# Side-chain swaps in a minibinder against GrpE

The target is the nucleotide exchange factor GrpE from Actinomycetes.

Target sequence: MSGTEQGGTASDHAVETTLETTIADELLDQALAERRALVQLCLYALDRARSAGVVERLEEGLAAIGVTAVRPDGERFDPSRHEAGGTVPTPDASLDGVVAETEVVGFADRGRTLRAPIVTVYTAR

Starting minibinder: MLMEILRKLIAAMRRGSSEKYDYQVQFRRALREEARAARRGTRRDRREFRREARALLRRIRRALREARGLDRRMLQSIYRKVRAAMR

Predicted starting complex, target first:
Amino acid sequence: MSGTEQGGTASDHAVETTLETTIADELLDQALAERRALVQLCLYALDRARSAGVVERLEEGLAAIGVTAVRPDGERFDPSRHEAGGTVPTPDASLDGVVAETEVVGFADRGRTLRAPIVTVYTAR
Amino acid sequence: MLMEILRKLIAAMRRGSSEKYDYQVQFRRALREEARAARRGTRRDRREFRREARALLRRIRRALREARGLDRRMLQSIYRKVRAAMR
């Protein structure tokens, strides 16, 4: 059984494998695009949900696929990661510039920011 | 209106005043609204908005020469938003 005769067969197999890999890559790309689209629909629904139970269920489902909520309440406001949507005065100077409340929940997809949270920031009087 | 808010923001930064957070909120809201209005308006409205935006960028760049820490990050964030709104 000559391995040299399989050189032509190996070339035909490599072409078939390349085509199969290309089709698989296209199917994967399509699946990832569909996943991104569904995630965006979930965020749209989450923003409009009137029930805490619905919000909780959506966040749980998103978290299960690596899309995690970002609620930086109590953290120092960081304009590179947070959007300031409002302010609230405080007599406590130590709270100046601290996030008081998350108005719109942010999300990250396995560490990549999808959207920054919109927050209310404490301002010292 | 946007330039006035920006000047107040920069002045608050220079004073070390927490009012800078208020002016950043005001600027963000005003920029979003004016950008929406320009997109819905005439070609003249869009040209006027872009002219204002370029003036804002020049003023922000000037302020960035001396800004540090949080103030610098706030100005950089606003700069990016003005750039994005021009598109």
């Amino acid at each position: 059984m000559s391995g040299t005769e399989q050189g032509g067969t190996a070339s035909d197999h490599a072409v078939e494998t390349t085509l199969e890999t290309t089709i698989a890559d296209e199917l994967l790309d399509q699946a990832l695009a569909e996943r991104r689209a569904l995630v965006q629909l979930c965020l749209y629904a989450l923003d409009r949900a009137r029930s805490a139970g619905v919000v909780e269920r959506l966040e749980e489902g998103l978290a299960a696929i690596g899309v995690t909520a970002v609620r930086p309440d109590g953290e120092r406001f960081d304009p590179s990661r947070h959007e300031a949507g409002g302010t609230v005065p405080t007599p406590d100077a130590s709270l100046d510039g601290v996030v008081a409340e998350t108005e719109v929940v942010g999300f990250a997809d396995r560490g990549r920011t999808l959207r920054a949270p919109i927050v209310t920031v404490y301002t010292a009087r | 209106m946007l330039m006035e808010i920006l000047r107040k923001l920069i002045a608050a930064m220079r004073r070390g005043s927490s009012e800078k957070y208020d002016y950043q909120v005001q600027f963000r809201r005003a920029l979003r609204e004016e950008a929406r209005a320009a997109r819905r308006g005439t070609r003249r409205d869009r040209r006027e908005f872009r002219r204002e935006a370029r003036a804002l960028l020049r003023r922000i760049r000037r302020a960035l020469r001396e800004a540090r820490g949080l103030d610098r990050r706030m100005l950089q964030s606003i700069y990016r938003k003005v750039r994005a709104a021009m598109r």

Nothing here is measured in an experiment; all structures and binding effects are computed predictions.

## Trial 1: L70Y

Leu70, on the binder's helix 4, rests against Pro79 in a target loop. What happens if tyrosine takes its place?

Against the reference, meaning the best design so far and for now the starting one, the swap is predicted to be severely damaging. The variant has no reliable placement on the target. Aromatic rings often stack well on proline, but this one may be too bulky for the space. Leu70 stays.

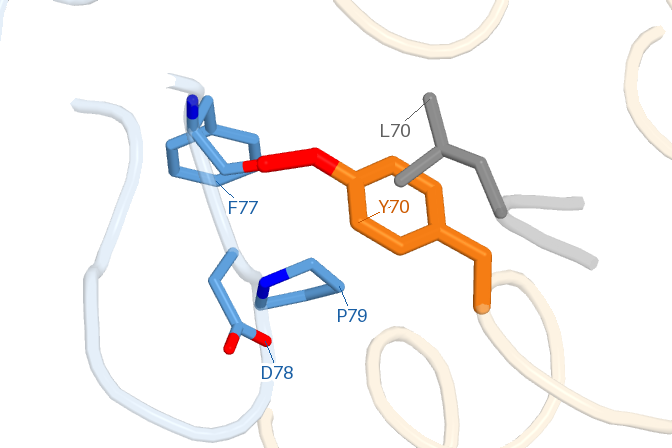
L70Y near the target's Phe77, Asp78 and Pro79, with the old side chain in gray, the new one in orange and target residues in blue. Dashes in these pictures mark polar contacts in a single prediction; the text follows the consensus of the predictions, so the two can differ.

## Trial 2: Q24K

The binder's Gln24, on helix 2, only grazes the target's Phe77 and Pro79. How does lysine fare in such a lightly engaged position?

Predicted affinity is far lower, and the swap is dropped. The modelled binding arrangement becomes uncertain, perhaps because a positive charge is a poor neighbor for two nonpolar rings.

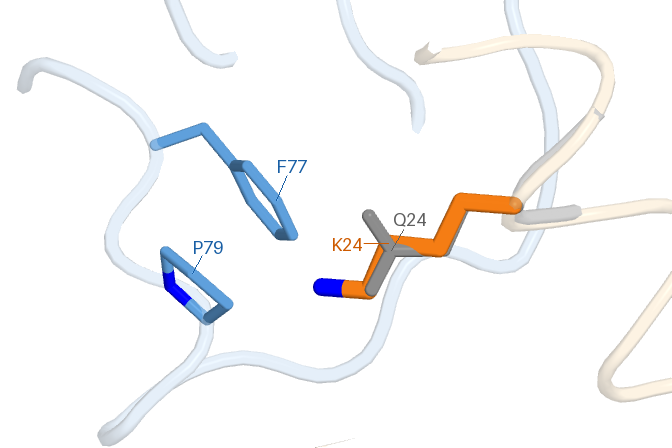
Q24K, overlaid on the earlier design's pose, with the target's Phe77 and Pro79.

## Trial 3: Y21F

Tyr21, on the binder's helix 2, nestles against the target's Phe77, Gly97, Val121 and Thr123. Phenylalanine keeps the ring and omits the hydroxyl. Does the difference matter?

Computed binding goes down sharply, so Tyr21 remains. No trustworthy pose emerges. The hydroxyl appears to matter, although it has no identified hydrogen bond to the target, so the contacts leave the loss unexplained.

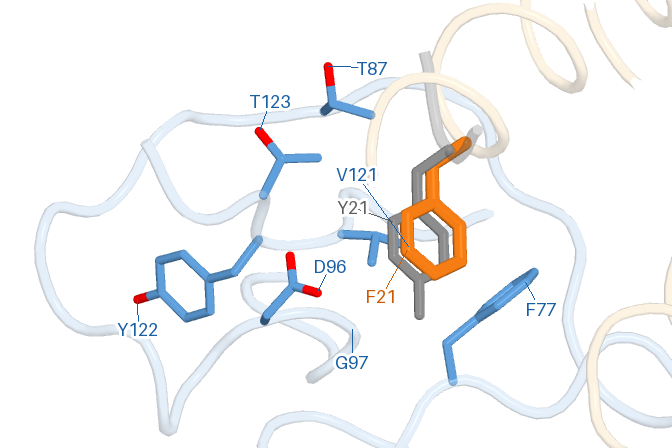
Y21F among the target's Phe77, Gly97, Val121 and Thr123.

## Trial 4: R29D

From helix 2, the binder's Arg29 donates a hydrogen bond to the backbone of the target's Gly85. What follows from putting in aspartate, which is shorter and oppositely charged?

The swap is predicted to be advantageous, and this variant becomes the reference. Asp29 makes no lasting contact with the target, so the gain seems indirect. The binder is rich in arginine, and an acidic residue may ease repulsion along its helix or let its neighbors settle differently.

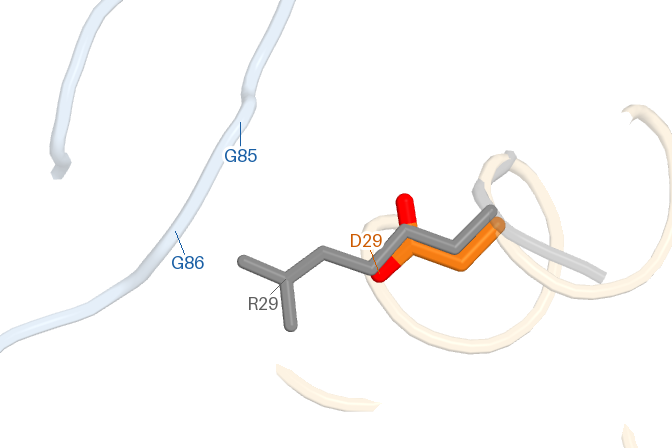
R29D beside the target's Gly85 and Gly86.

## Trial 5: L70Y

With Asp29 in place, the binder's Leu70 still leans on the target's Pro79. How does tyrosine do in this background?

Once more it is computed to be highly unfavorable, and leucine is kept. The complex again lacks a dependable pose. The same result in two backgrounds suggests a local problem, plausibly the size of the ring.

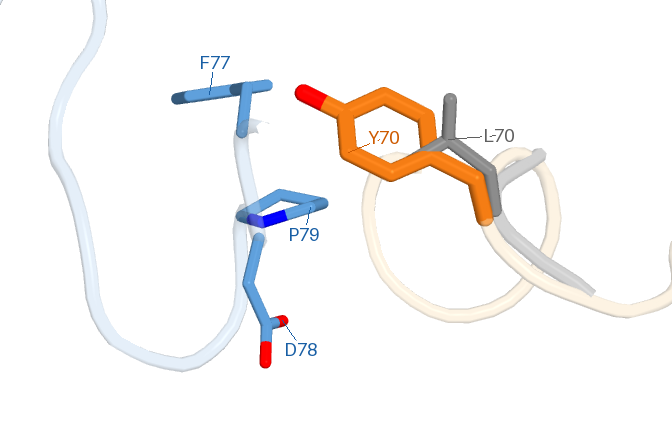
L70Y, superimposed on the earlier design's pose, with the target's Phe77, Asp78 and Pro79.

## Trial 6: D22L

In the reference, Asp22 on the binder's helix 2 hydrogen-bonds to the target's Thr87 and forms a salt bridge with its Arg125. What does leucine, similar in shape but nonpolar, do here?

The variant is far inferior by the score and is set aside. Its position on the target is left in doubt. A leucine side chain can form neither polar interaction, which probably accounts for the drop.

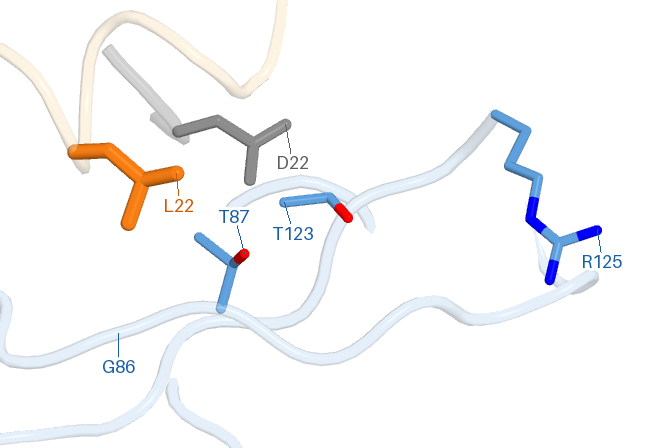
D22L with the target's Thr87, Thr123 and Arg125.

## Trial 7: S77L

The binder's Ser77, on helix 4, touches the target's Pro79 and hydrogen-bonds to its backbone. Leucine trades the hydroxyl for more nonpolar surface. How does that exchange work out?

Predicted affinity is much lower, and serine stays. No convincing docked arrangement is found. Besides giving up the hydrogen bond, the larger side chain may crowd the target's loop.

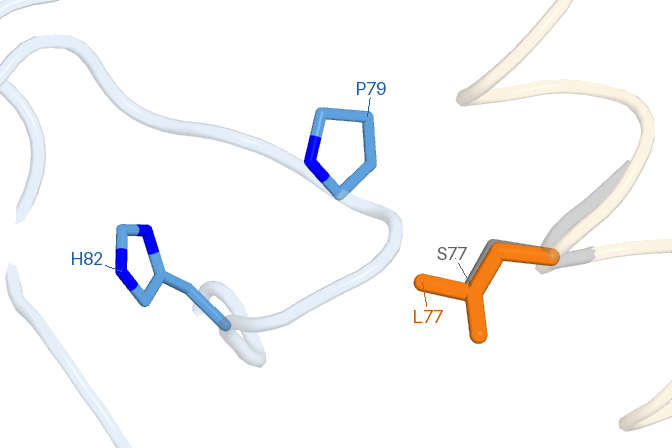
S77L, placed on the earlier design's pose, near the target's Pro79 and His82.

## Trial 8: K81T

Lys81, on the binder's helix 4, lies along the target's Glu83 and pairs with its charge. What is the effect of a short, neutral threonine?

Computed binding falls steeply, so the reference keeps lysine. Thr81 has no consistent partner on the target, and the binder's Gln24 also loses its contact with the target's Phe77. Lysine's reach and charge likely help hold the wider interface in position.

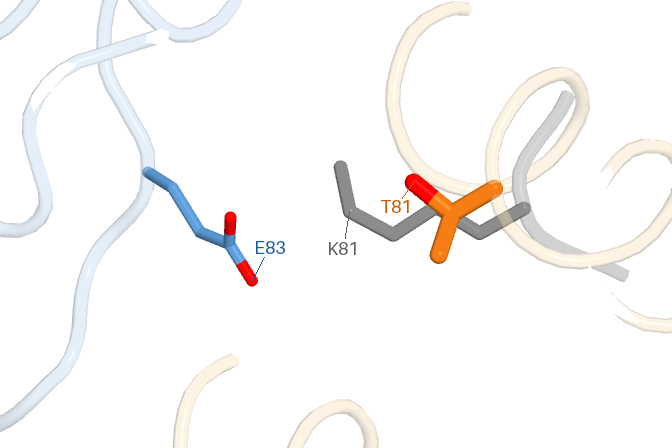
K81T and the target's Glu83.

## Trial 9: V25A

The binder's Val25, on helix 2, covers the target's Ala84, Gly85 and Gly86, where a loop runs into a strand. Alanine is smaller and favors helices more. Which property counts here?

The swap is predicted to be very damaging and is not kept. The variant cannot be placed with any certainty. These target residues offer almost no side-chain bulk, so valine probably fills space that alanine leaves empty.

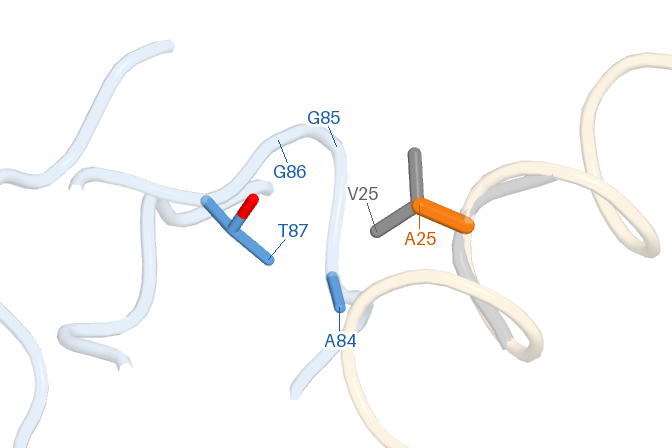
V25A, overlaid on the earlier design's pose, with the target's Ala84, Gly85, Gly86 and Thr87.

## Trial 10: L70E

Back on helix 4, the binder's Leu70 meets the ring of the target's Pro79. How does a flexible, negatively charged glutamate compare?

It is computed to be strongly unfavorable, and Leu70 is retained. The binding geometry is unresolved. A carboxylate makes a poor cover for proline, and together with the tyrosine results this suggests a need for a nonpolar side chain of moderate size.

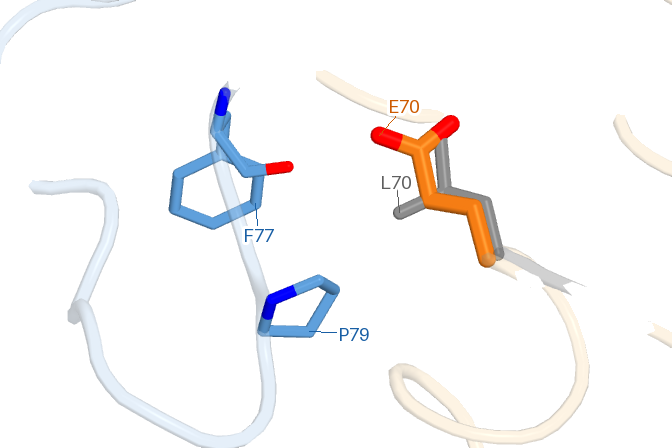
L70E next to the target's Phe77 and Pro79.

## Trial 11: D22N

The binder's Asp22 engages both Thr87 and Arg125 of the target. Asparagine preserves its size and can hydrogen-bond, but has no charge. What does that do to the complex?

Predicted affinity drops a long way, and aspartate stays. This variant also lacks a credible pose. Since leucine and asparagine both remove the carboxylate, the negative charge facing the target's Arg125 is likely the key feature.

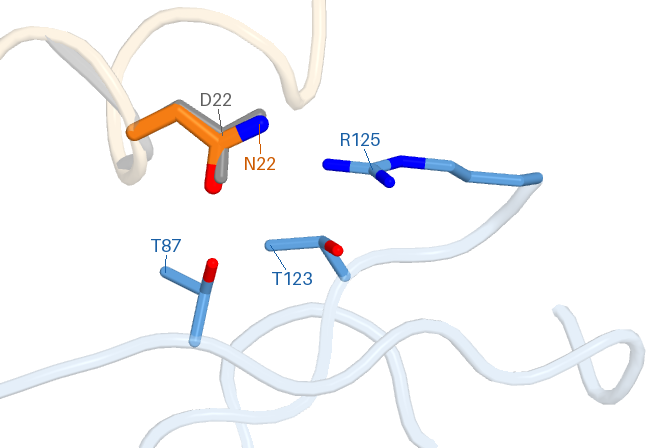
D22N, superimposed on the earlier design's pose, with the target's Thr87, Thr123 and Arg125.

## Trial 12: Y21N

The binder's Tyr21 spans the target's Phe77, Gly97, Val121 and Thr123. What if the position holds asparagine, polar but with no ring?

By the score, the variant is greatly inferior, and it is discarded. No well-defined complex results. Asparagine is probably too small to cover a patch that takes in a loop and neighboring strands.

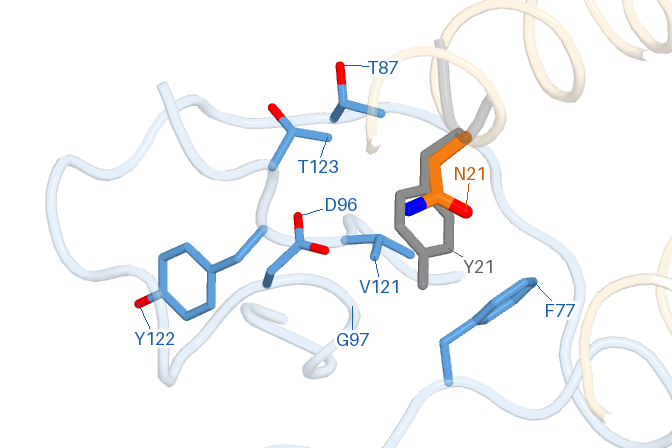
Y21N, placed on the earlier design's pose, among the target's Phe77, Gly97, Val121 and Thr123.

## Trial 13: R28M

Arg28, on the binder's helix 2, forms a salt bridge with the target's Glu83. Methionine is also long and flexible, but nonpolar. How do the two compare?

Computed binding goes down, though less drastically than in the preceding trial, and the reference stands. Met28 finds no persistent contact with the target. The likely cost is that a polar interaction disappears with nothing to replace it.

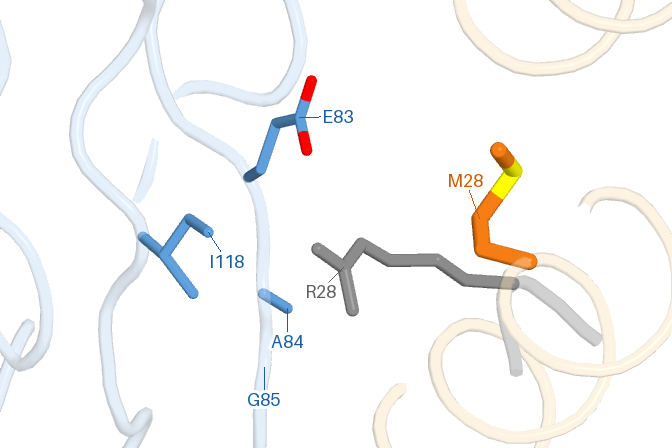
R28M near the target's Glu83, Ala84 and Gly85.

## Trial 14: Y21Q

Glutamine reaches farther than asparagine and also ends in a polar group. How does it do in place of the binder's Tyr21, against the target's Phe77, Gly97, Val121 and Thr123?

The swap is predicted to be badly damaging, so tyrosine is kept. The pose is again unreliable. Neither a bare ring nor an amide substitutes for tyrosine, suggesting that the site needs the broad ring and the hydroxyl together.

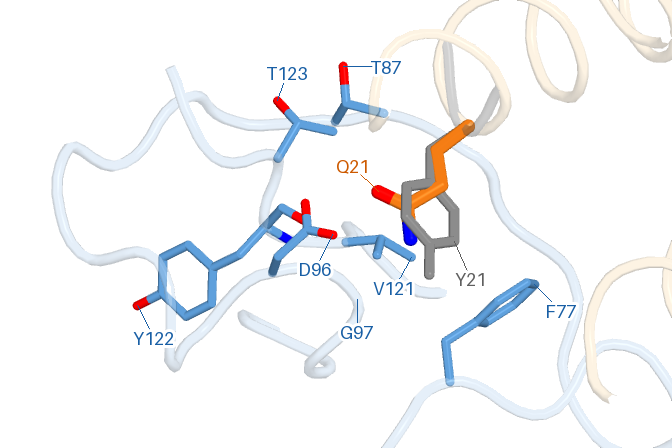
Y21Q, overlaid on the earlier design's pose, with the target's Phe77, Gly97, Val121 and Thr123.

## Trial 15: Q24L

In the reference, the binder's Gln24 sits against the target's Phe77. What changes when that side chain is leucine?

Predicted affinity is higher, and the variant, carrying R29D+Q24L, becomes the reference. Leu24 touches the same Phe77, so the gain probably comes from a better chemical match. A hydrocarbon side chain suits the aromatic ring and costs less to take out of water than an amide, a reading that also fits the poor result with charged lysine.

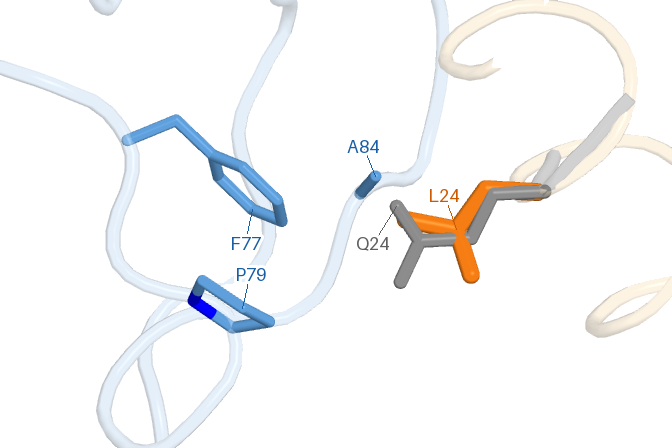
Q24L beside the target's Phe77, Pro79 and Ala84.

## Trial 16: R28Q

With Leu24 now present, the binder's Arg28 still pairs with the target's Glu83. What comes of a neutral but polar glutamine?

The swap is computed to be favorable and is carried forward. Gln28 hydrogen-bonds to the backbone of the target's Ala84, while the salt bridge goes and the binder's Ser77 no longer rests against the target's Pro79. Unlike methionine, glutamine supplies a replacement polar contact, which may explain their different outcomes, although they are tried in different backgrounds. The binder's Lys81 still provides a partner for the target's Glu83.

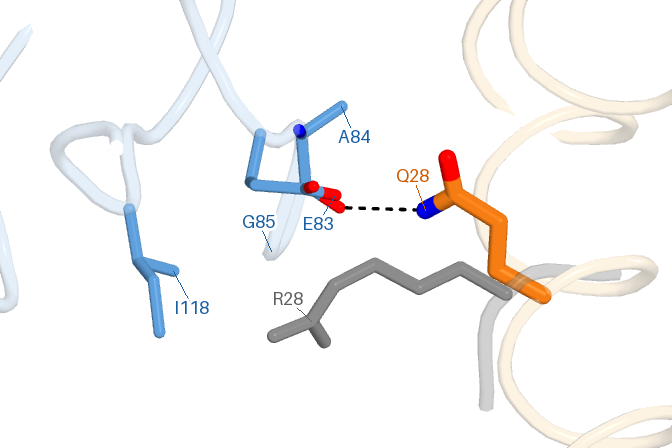
R28Q near the target's Glu83, Ala84 and Gly85.

## What this target wants from a binder

The best design overall carries Q24L+R28Q+R29D. It is far superior to the start by the score, and its interface is predicted with confidence.

Final minibinder: MLMEILRKLIAAMRRGSSEKYDYLVQFQDALREEARAARRGTRRDRREFRREARALLRRIRRALREARGLDRRMLQSIYRKVRAAMR

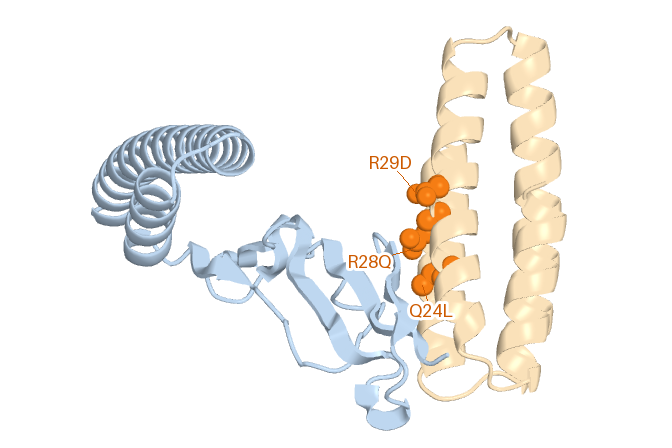
The whole final complex, with the target in pale blue, the binder in pale orange and the side chains that differ from the start as orange spheres.

On the binder's helix 2, the predictions favor tyrosine at 21 over the target's Phe77, Gly97, Val121 and Thr123, and a negatively charged aspartate at 22 facing its Thr87 and Arg125. They favor nonpolar leucine at 24 against the target's Phe77, valine at 25 over its Ala84 to Gly86, and glutamine at 28 to bond with its Ala84 backbone. At binder position 29, aspartate is preferred to arginine despite having no stable target contact.

On helix 4, they favor leucine at 70 against the target's Pro79, a small serine at 77, and a long, positive lysine at 81 for the target's Glu83. Three other binder residues contribute contacts but are untested: Ser18 meets the target's Thr123 and Ala124, Arg73 its Asp78 and Pro79, and Met74 its Pro79.

The predictions argue against removing the ring or hydroxyl at binder position 21, neutralizing 22 or 81, shrinking 25, enlarging 77, or putting methionine at 28. They also disfavor charge at 24 or 70, beside the target's nonpolar rings, and a bulky aromatic at 70.